# Mutating a minibinder against 5-carboxymethyl-2-hydroxymuconate isomerase

The target was 5-carboxymethyl-2-hydroxymuconate isomerase from an Oceanospirillaceae bacterium.

Target sequence: MPHCVIEISNQLSNSVTPEKLLRSVFEVHVKSGLFEPDHIKVRCTGYDHQVCGTGSDRFIHATSHIMAGRTPEQKKGLSNMIVQCLIDLGITSAAMSAQVVDLDPSYVTFSD

Starting binder: GLSEAQKARLMATRIEPFLSFQAMYLSQQRMIAELEAAGKTDPEAAERYAREKRLGAQYKKSLEEAKEELEERLEAFRAQ

Backbone model:
Amino acid sequence: MPHCVIEISNQLSNSVTPEKLLRSVFEVHVKSGLFEPDHIKVRCTGYDHQVCGTGSDRFIHATSHIMAGRTPEQKKGLSNMIVQCLIDLGITSAAMSAQVVDLDPSYVTFSD
Amino acid sequence: GLSEAQKARLMATRIEPFLSFQAMYLSQQRMIAELEAAGKTDPEAAERYAREKRLGAQYKKSLEEAKEELEERLEAFRAQ
């Protein structure tokens, strides 16, 4: 943990490369001071087809799955840091959002 | 001068998120203080205190950088 999953409209590939997106979101998690850097995992998946109520067919949504025990302010702050990261990457004319979700107690991992 | 649209964008993308960053910092400082107190009698809490304080120093630096960047953006707008 954390596991950050980014869902993105494939049409945005002209605006940001996956490598730059993933590295930037990874660095946001480091800068948050919530996690050991070696524990952070970020990945993305693209969508060819979507409908968005804003009239734009473009979106990017990040979900960060973290260990329980962080305060609402810490989780909201991380979500805001992620969205600001997306804005700073130059992503425009897209619905941008992020959320932070506690991992269920059933979560198991091996790391030191 | 900024247009109303420009002011709204600045508020939503820079100012409001920065207030959230400050709230996050204060919440973190409260948690660190609680761990310090518990660590006087609980070795596990003392270990968590050391980890959270080390990681928290990274966030404090990040917050200071974000504040500096916001101030620079505001100054650039006043100069227009």

All structures and binding outcomes here were computed, and none was measured in an assay.

## Step 1: Arg14Asn + Ser27Leu + Glu52Gln

On the binder's first helix, Arg14 formed a salt bridge with target Asp88, while Ser27 hydrogen-bonded to target Thr71 and lay against Glu73. On the second helix, Glu52 paired with target Arg70.

The predicted binding call was far weaker than for the starting design. The variant could not be placed reliably on the target. Removing the charges behind both salt bridges was a plausible cause, though leucine may also have crowded the site.

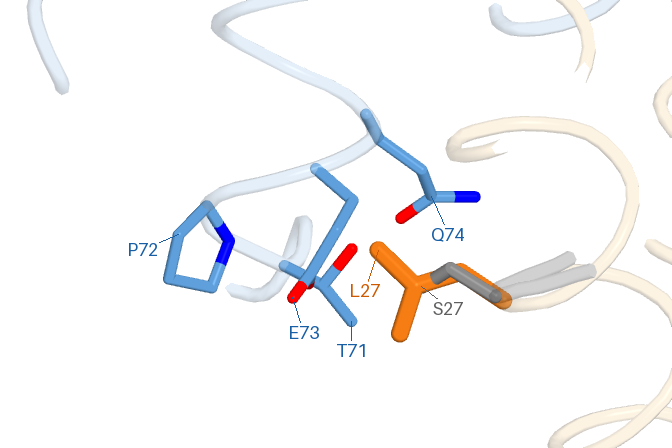
Ser27Leu, overlaid on the earlier design's pose near Thr71, Glu73 and Gln74, with the old side chain gray, the new one orange and target residues blue. These views use one predicted model apiece and draw its polar contacts as dashes; some don't hold up in repeat predictions, and the text doesn't count them.

## Step 2: Ser27Ala + Ala50Arg

Binder Ser27 still had its hydrogen bond to target Thr71, while Ala50, on the second helix, made no lasting contact.

With these mutations, the binder was predicted to bind better, and this became the best design so far. Ala27 only grazed target Thr71, Glu73 and Gln74, and Arg50 found no regular partner. The contacts did not explain the gain, although both new residues generally favor helices.

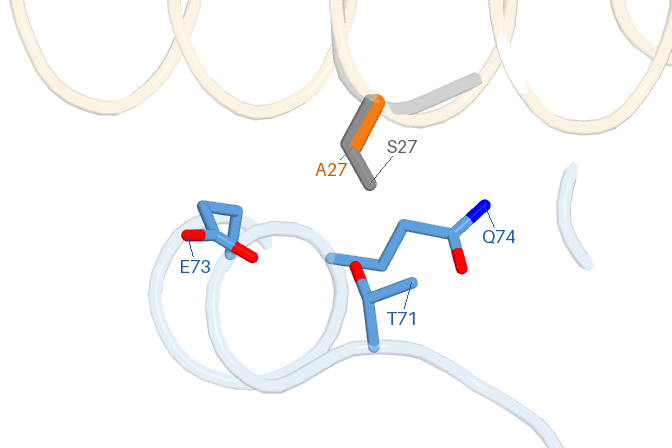
Ser27Ala beside target Thr71, Glu73 and Gln74.

## Step 3: Gln28Ile + Glu69Asp

Binder Gln28 brushed target Gly33 and Gln74, and Glu69 sat near the similarly negative target Asp88.

Binding was expected to fall far below the best design so far, and no dependable complex emerged. Isoleucine cannot hydrogen-bond through its side chain, and aspartate keeps the negative charge while suiting a helix less well. Either could have mattered.

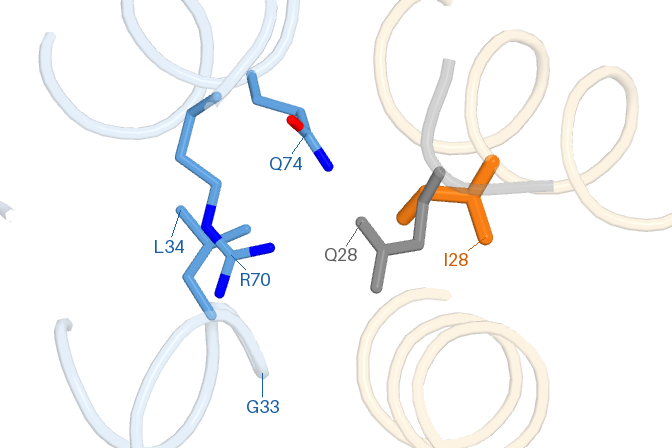
Gln28Ile near target Gly33, Leu34, Arg70 and Gln74.

## Step 4: Leu10Arg + Pro17Thr

Both positions lay on the binder's first helix, where Leu10 had no consistent target contact and Pro17 rested against target Asn80.

As I read the prediction, this was a large loss for binding. Arg10 reached target Ile87 and hydrogen-bonded to the Ile91 backbone, while Thr17 touched Asn80, Met81 and Gln84. However, binder Thr13 lost its backbone hydrogen bond to target Gln84 and its contact with Ile87. The helix may have settled differently, at a cost the new contacts did not repay.

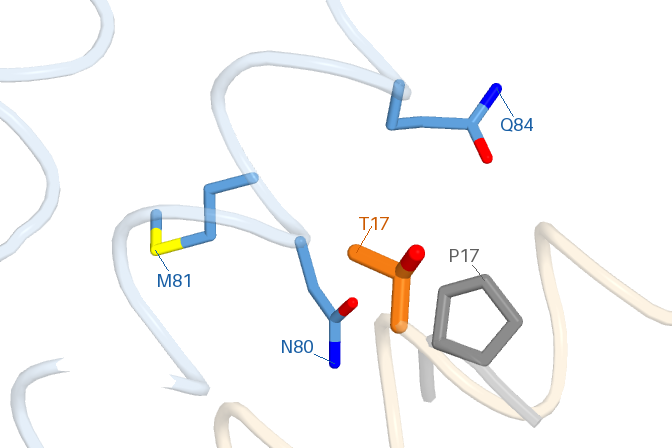
Pro17Thr against target Asn80, Met81 and Gln84.

## Step 5: Thr13Phe + Pro17Thr + Phe21Met

Binder Thr13 touched target Ile87 and made a backbone hydrogen bond to Gln84. Pro17 met target Asn80, and Phe21 met Asn80 and Met81.

The model said this trio strengthened the interface, so it was carried forward. Phe13 lay across target Val83, Gln84 and Ile87, Thr17 met Asn80 and Gln84, and Met21 kept Met81. Binder Leu10 also reached target Ile87, though the second helix shed some contacts.

Covering that largely nonpolar patch probably helped, but no mutation could take the credit alone. Pro17Thr had now appeared in both a predicted loss and a predicted gain, so its company evidently mattered.

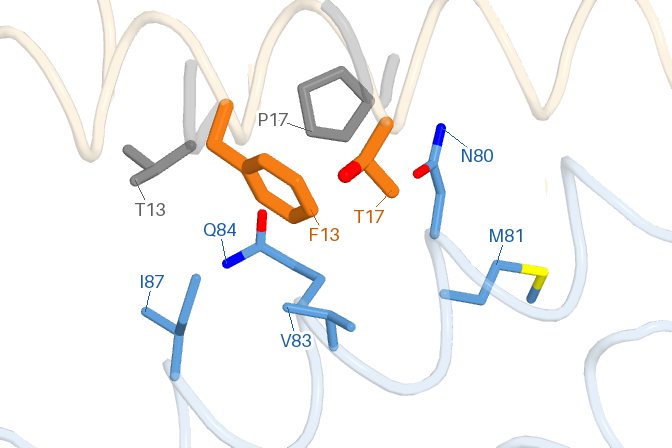
Thr13Phe and Pro17Thr along target Asn80, Met81, Val83, Gln84 and Ile87.

## Step 6: Leu10Tyr + Phe13Trp + Met24Ala

Binder Leu10 and Phe13 shared target Ile87, with Phe13 also covering Val83 and Gln84. Met24 nestled among target Leu34, Gln74, Gly77 and Met81.

The computed verdict was weaker binding than the best design so far. Tyr10 kept target Ile87, but Trp13 lost Gln84 and Ala24 retained only Gln74. Alanine probably left a hollow that methionine had filled, although the larger rings may have contributed.

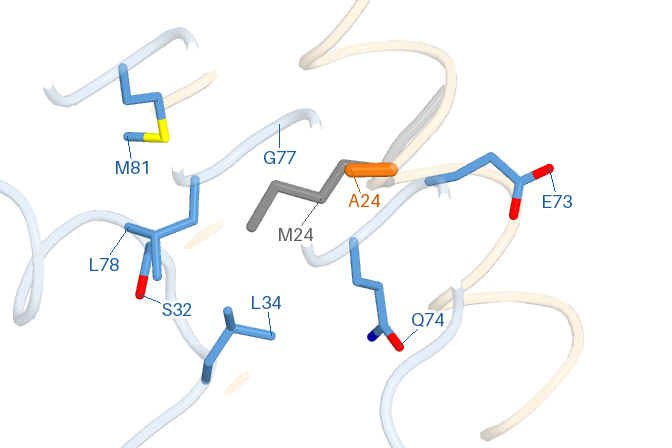
Met24Ala amid target Leu34, Gln74, Gly77 and Met81.

## Step 7: Met21Leu + Arg48Phe + Leu55Ile

Binder Met21 touched target Met81. On the second helix, Arg48 sat near the likewise positive target Arg70, and Leu55 leaned on target Phe35.

With these swaps, the binder was predicted to bind far worse. Leu21 kept target Met81, Phe48 had no persistent contact, and Ile55 touched Gly33, Phe35 and Glu36. Losing a repulsion and widening a contact both looked helpful, so the contacts left this result unexplained.

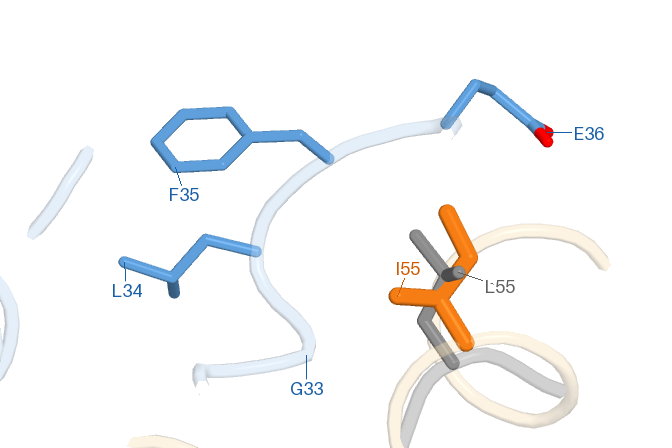
Leu55Ile beside the target loop from Gly33 to Glu36.

## Step 8: Leu10Glu + Leu55Ala

These binder leucines each met a hydrophobic target residue, Leu10 at Ile87 and Leu55 at Phe35.

Binding was expected to decrease relative to the best design so far. Glu10 stayed against target Ile87, but Ala55 only skimmed Gly33, and binder Arg54 lost its salt bridge to target Glu36. Shortening residue 55 may have loosened the hold on this loop, while glutamate was probably a poor neighbor for isoleucine.

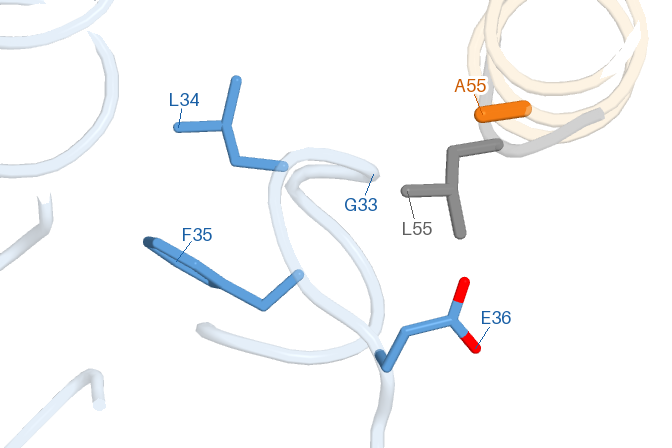
Leu55Ala facing target Gly33, Leu34, Phe35 and Glu36.

## Step 9: Thr17Leu + Met31Tyr

Binder Thr17 lay against target Asn80 and Gln84, while Met31, further along the same helix, lightly touched target Gly69, Arg70 and Gln74.

To my eye, the prediction showed a major loss for binding. Leu17 added target Met81, and Tyr31 just brushed Arg70. Binder Arg14 even gained a hydrogen bond to target Gln84. The extra bulk may have fitted poorly, but the contacts offered no clear cause.

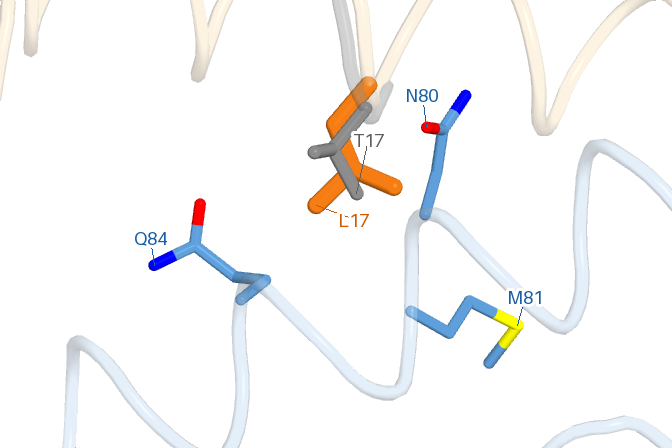
Thr17Leu next to target Asn80, Met81 and Gln84.

## Step 10: Phe13His + Leu55Thr

Binder Phe13 covered target Val83, Gln84 and Ile87, and Leu55 rested on target Phe35.

According to the model, the pair greatly weakened the interface. His13 kept the same neighbors, while Thr55 traded target Phe35 for Gly33, hydrogen-bonding to its backbone. Both mutations made a hydrophobic side chain more polar, and the new bond probably could not replace the nonpolar packing.

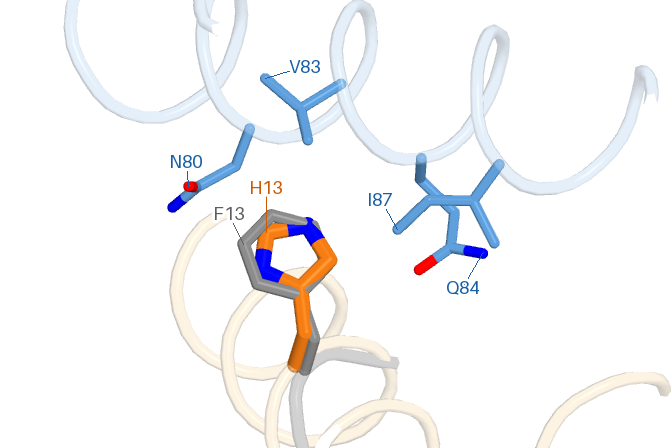
Phe13His over target Val83, Gln84 and Ile87.

## Step 11: Glu16Asp + Met24Tyr

Binder Glu16 made only glancing contact with target Lys76 and Asn80, whereas Met24 fitted among target Leu34, Gln74, Gly77 and Met81.

The predicted call was much weaker binding, with no trustworthy placement of the binder. A rigid tyrosine may not have fitted where flexible methionine did. Together with step 6, this suggested a site sensitive to size, though Asp16 could also have destabilized the helix.

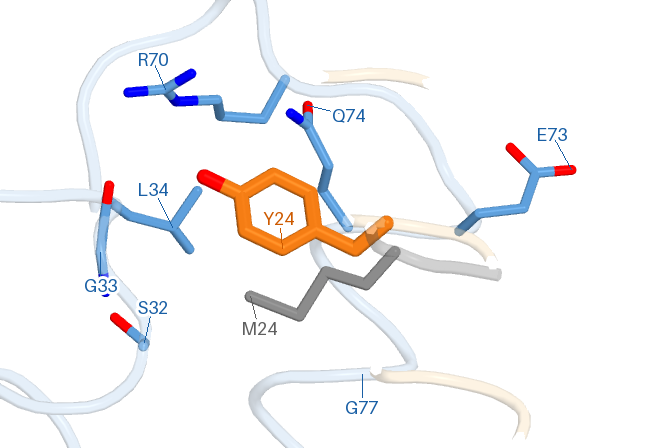
Met24Tyr near target Ser32, Leu34, Gln74 and Gly77.

## Step 12: Glu4Pro + Glu16Lys

Glu4, near the binder's N-terminus, had no regular target contact, and Glu16 skimmed target Lys76 and Asn80.

With both mutations, the binder was predicted to bind about equally well, and the best design so far stayed in place. Pro4 remained uninvolved, Lys16 grazed target Asn80, and binder Thr17 gained a hydrogen bond to target Gln84. Both mutated sites seemed peripheral enough to absorb sizable chemical changes.

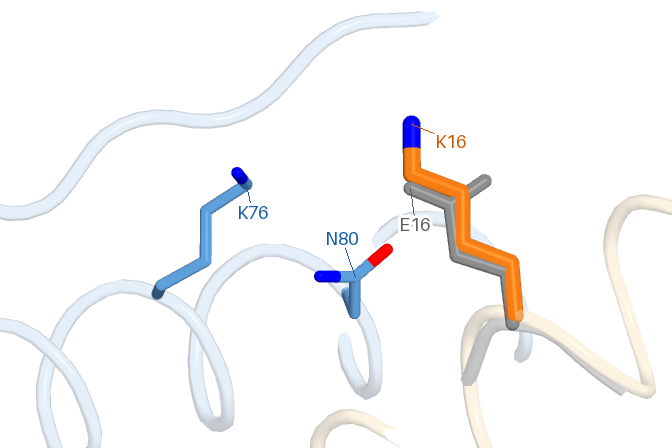
Glu16Lys near target Lys76 and Asn80.

## Step 13: Met21Tyr + Ala27His

Binder Met21 touched target Met81, and Ala27 now sat against target Thr71.

Binding was expected to drop sharply. Tyr21 kept target Met81 and hydrogen-bonded to the Lys31 backbone, but binder Ser62 lost its own bond to that backbone. His27 met target Gln74, and binder Ala23 came away from target Glu73. The bigger side chains may have displaced useful neighbors, consistent with the poor showing of Leu27 in step 1.

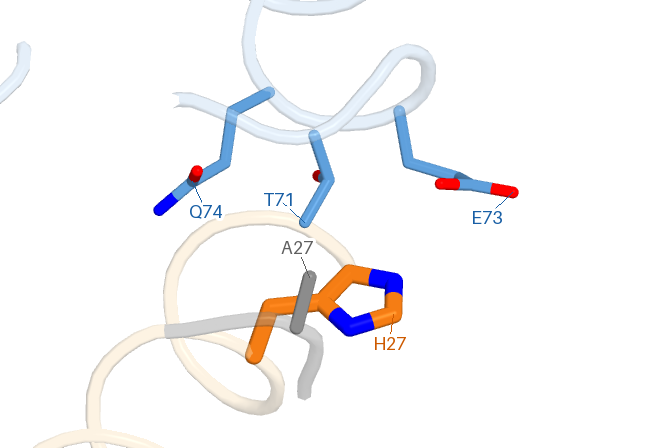
Ala27His beside target Thr71, Glu73 and Gln74.

## Step 14: Ser20Gly + Tyr59Leu

Binder Ser20 lay against target Asn80 and hydrogen-bonded to it. On the second helix, Tyr59 touched target Ser32 and Gly33.

I read this as a predicted gain for binding, and it became the best design so far. Gly20 only brushed target Gly77 and Asn80, and Leu59 kept Ser32. Elsewhere, binder Gln28 hydrogen-bonded to the target's Gly33 backbone, Gln58 regained Lys31, and Ala27 shifted from Thr71 to Gln74.

Smaller side chains may have let the helices seat better. The Gln28 bond alone was unlikely to explain it, having also appeared in steps 6, 7 and 13.

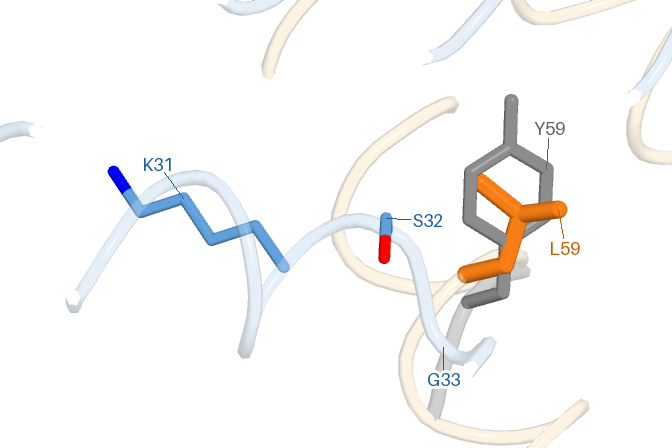
Tyr59Leu against target Lys31, Ser32 and Gly33.

## Step 15: Leu10Arg + Met31Glu

Binder Leu10 touched target Ile87, and Met31 sat loosely by target Gly69, Arg70 and Gln74.

The model left the interface about as strong as before, and the pair was not kept. Arg10 retained target Ile87 and hydrogen-bonded to the Ile91 backbone, while Glu31 formed a salt bridge with Arg70. Binder Leu55 lost touch with target Glu36. Competition from water may have limited the value of the new polar contacts. Arg10 seemed tolerable here, despite step 4.

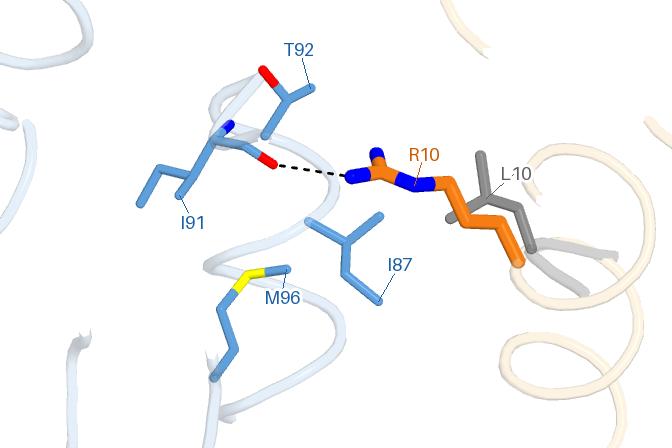
Leu10Arg near target Ile87, Ile91, Thr92 and Met96.

## Step 16: Arg14Met + Glu16Asp + Leu55Glu

Binder Arg14 lay against target Gln84 and paired with Asp88. Glu16 grazed target Asn80, and Leu55 touched target Phe35 and Glu36.

The computed call was far weaker binding than the best design so far. Met14 lost the salt bridge and only skimmed target Gln84, while Asp16 stayed marginal. Glu55 lost target Phe35 and put a negative charge beside Glu36. The missing attraction and added repulsion probably both hurt.

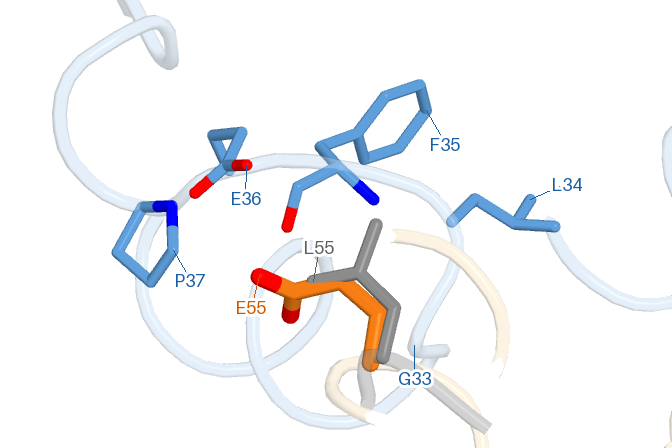
Leu55Glu beside target Phe35, Glu36 and Pro37.

## The final design

The best design overall came from step 14 and carried Thr13Phe, Pro17Thr, Ser20Gly, Phe21Met, Ser27Ala, Ala50Arg and Tyr59Leu. It was predicted to bind far better than the start, with a confidently modelled interface.

Final binder: GLSEAQKARLMAFRIETFLGMQAMYLAQQRMIAELEAAGKTDPEAAERYRREKRLGAQLKKSLEEAKEELEERLEAFRAQ

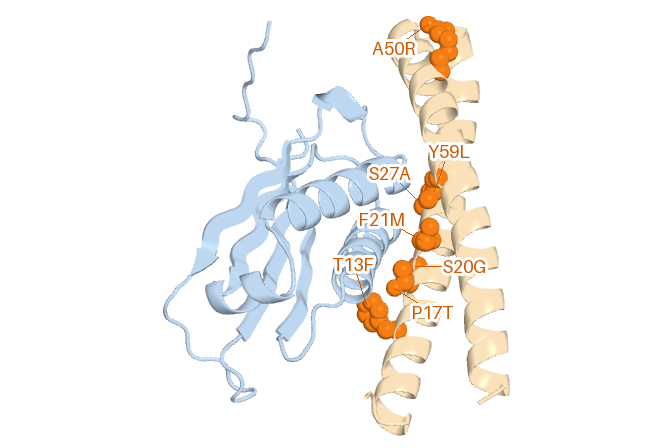
The final complex, with the target pale blue, the binder pale orange and side chains that differ from the start as orange spheres.

## What this target wants from a binder

Since mutations always came in groups, each preference is an inference. Along the binder's first helix, the predictions favored Phe13 over target Val83, Gln84 and Ile87, a modest Thr17 at Asn80 and Gln84, and flexible methionines at 21 and 24 around Met81. Small residues suited 20 and 27. On the second helix, they favored Leu55 against target Phe35 and Leu59 against Ser32, with Ser62 bonding to the Lys31 backbone.

The favored design also kept complementary charges: binder Arg14 with target Asp88, Glu52 with Arg70, and Arg54 with Glu36. The predictions argued against neutralizing 14 or 52, putting bulk at 27, replacing Met24 with something tiny or aromatic, swapping Phe13 for histidine or tryptophan, or making 55 smaller, β-branched or acidic. Throughout, fit appeared to matter more than added contacts.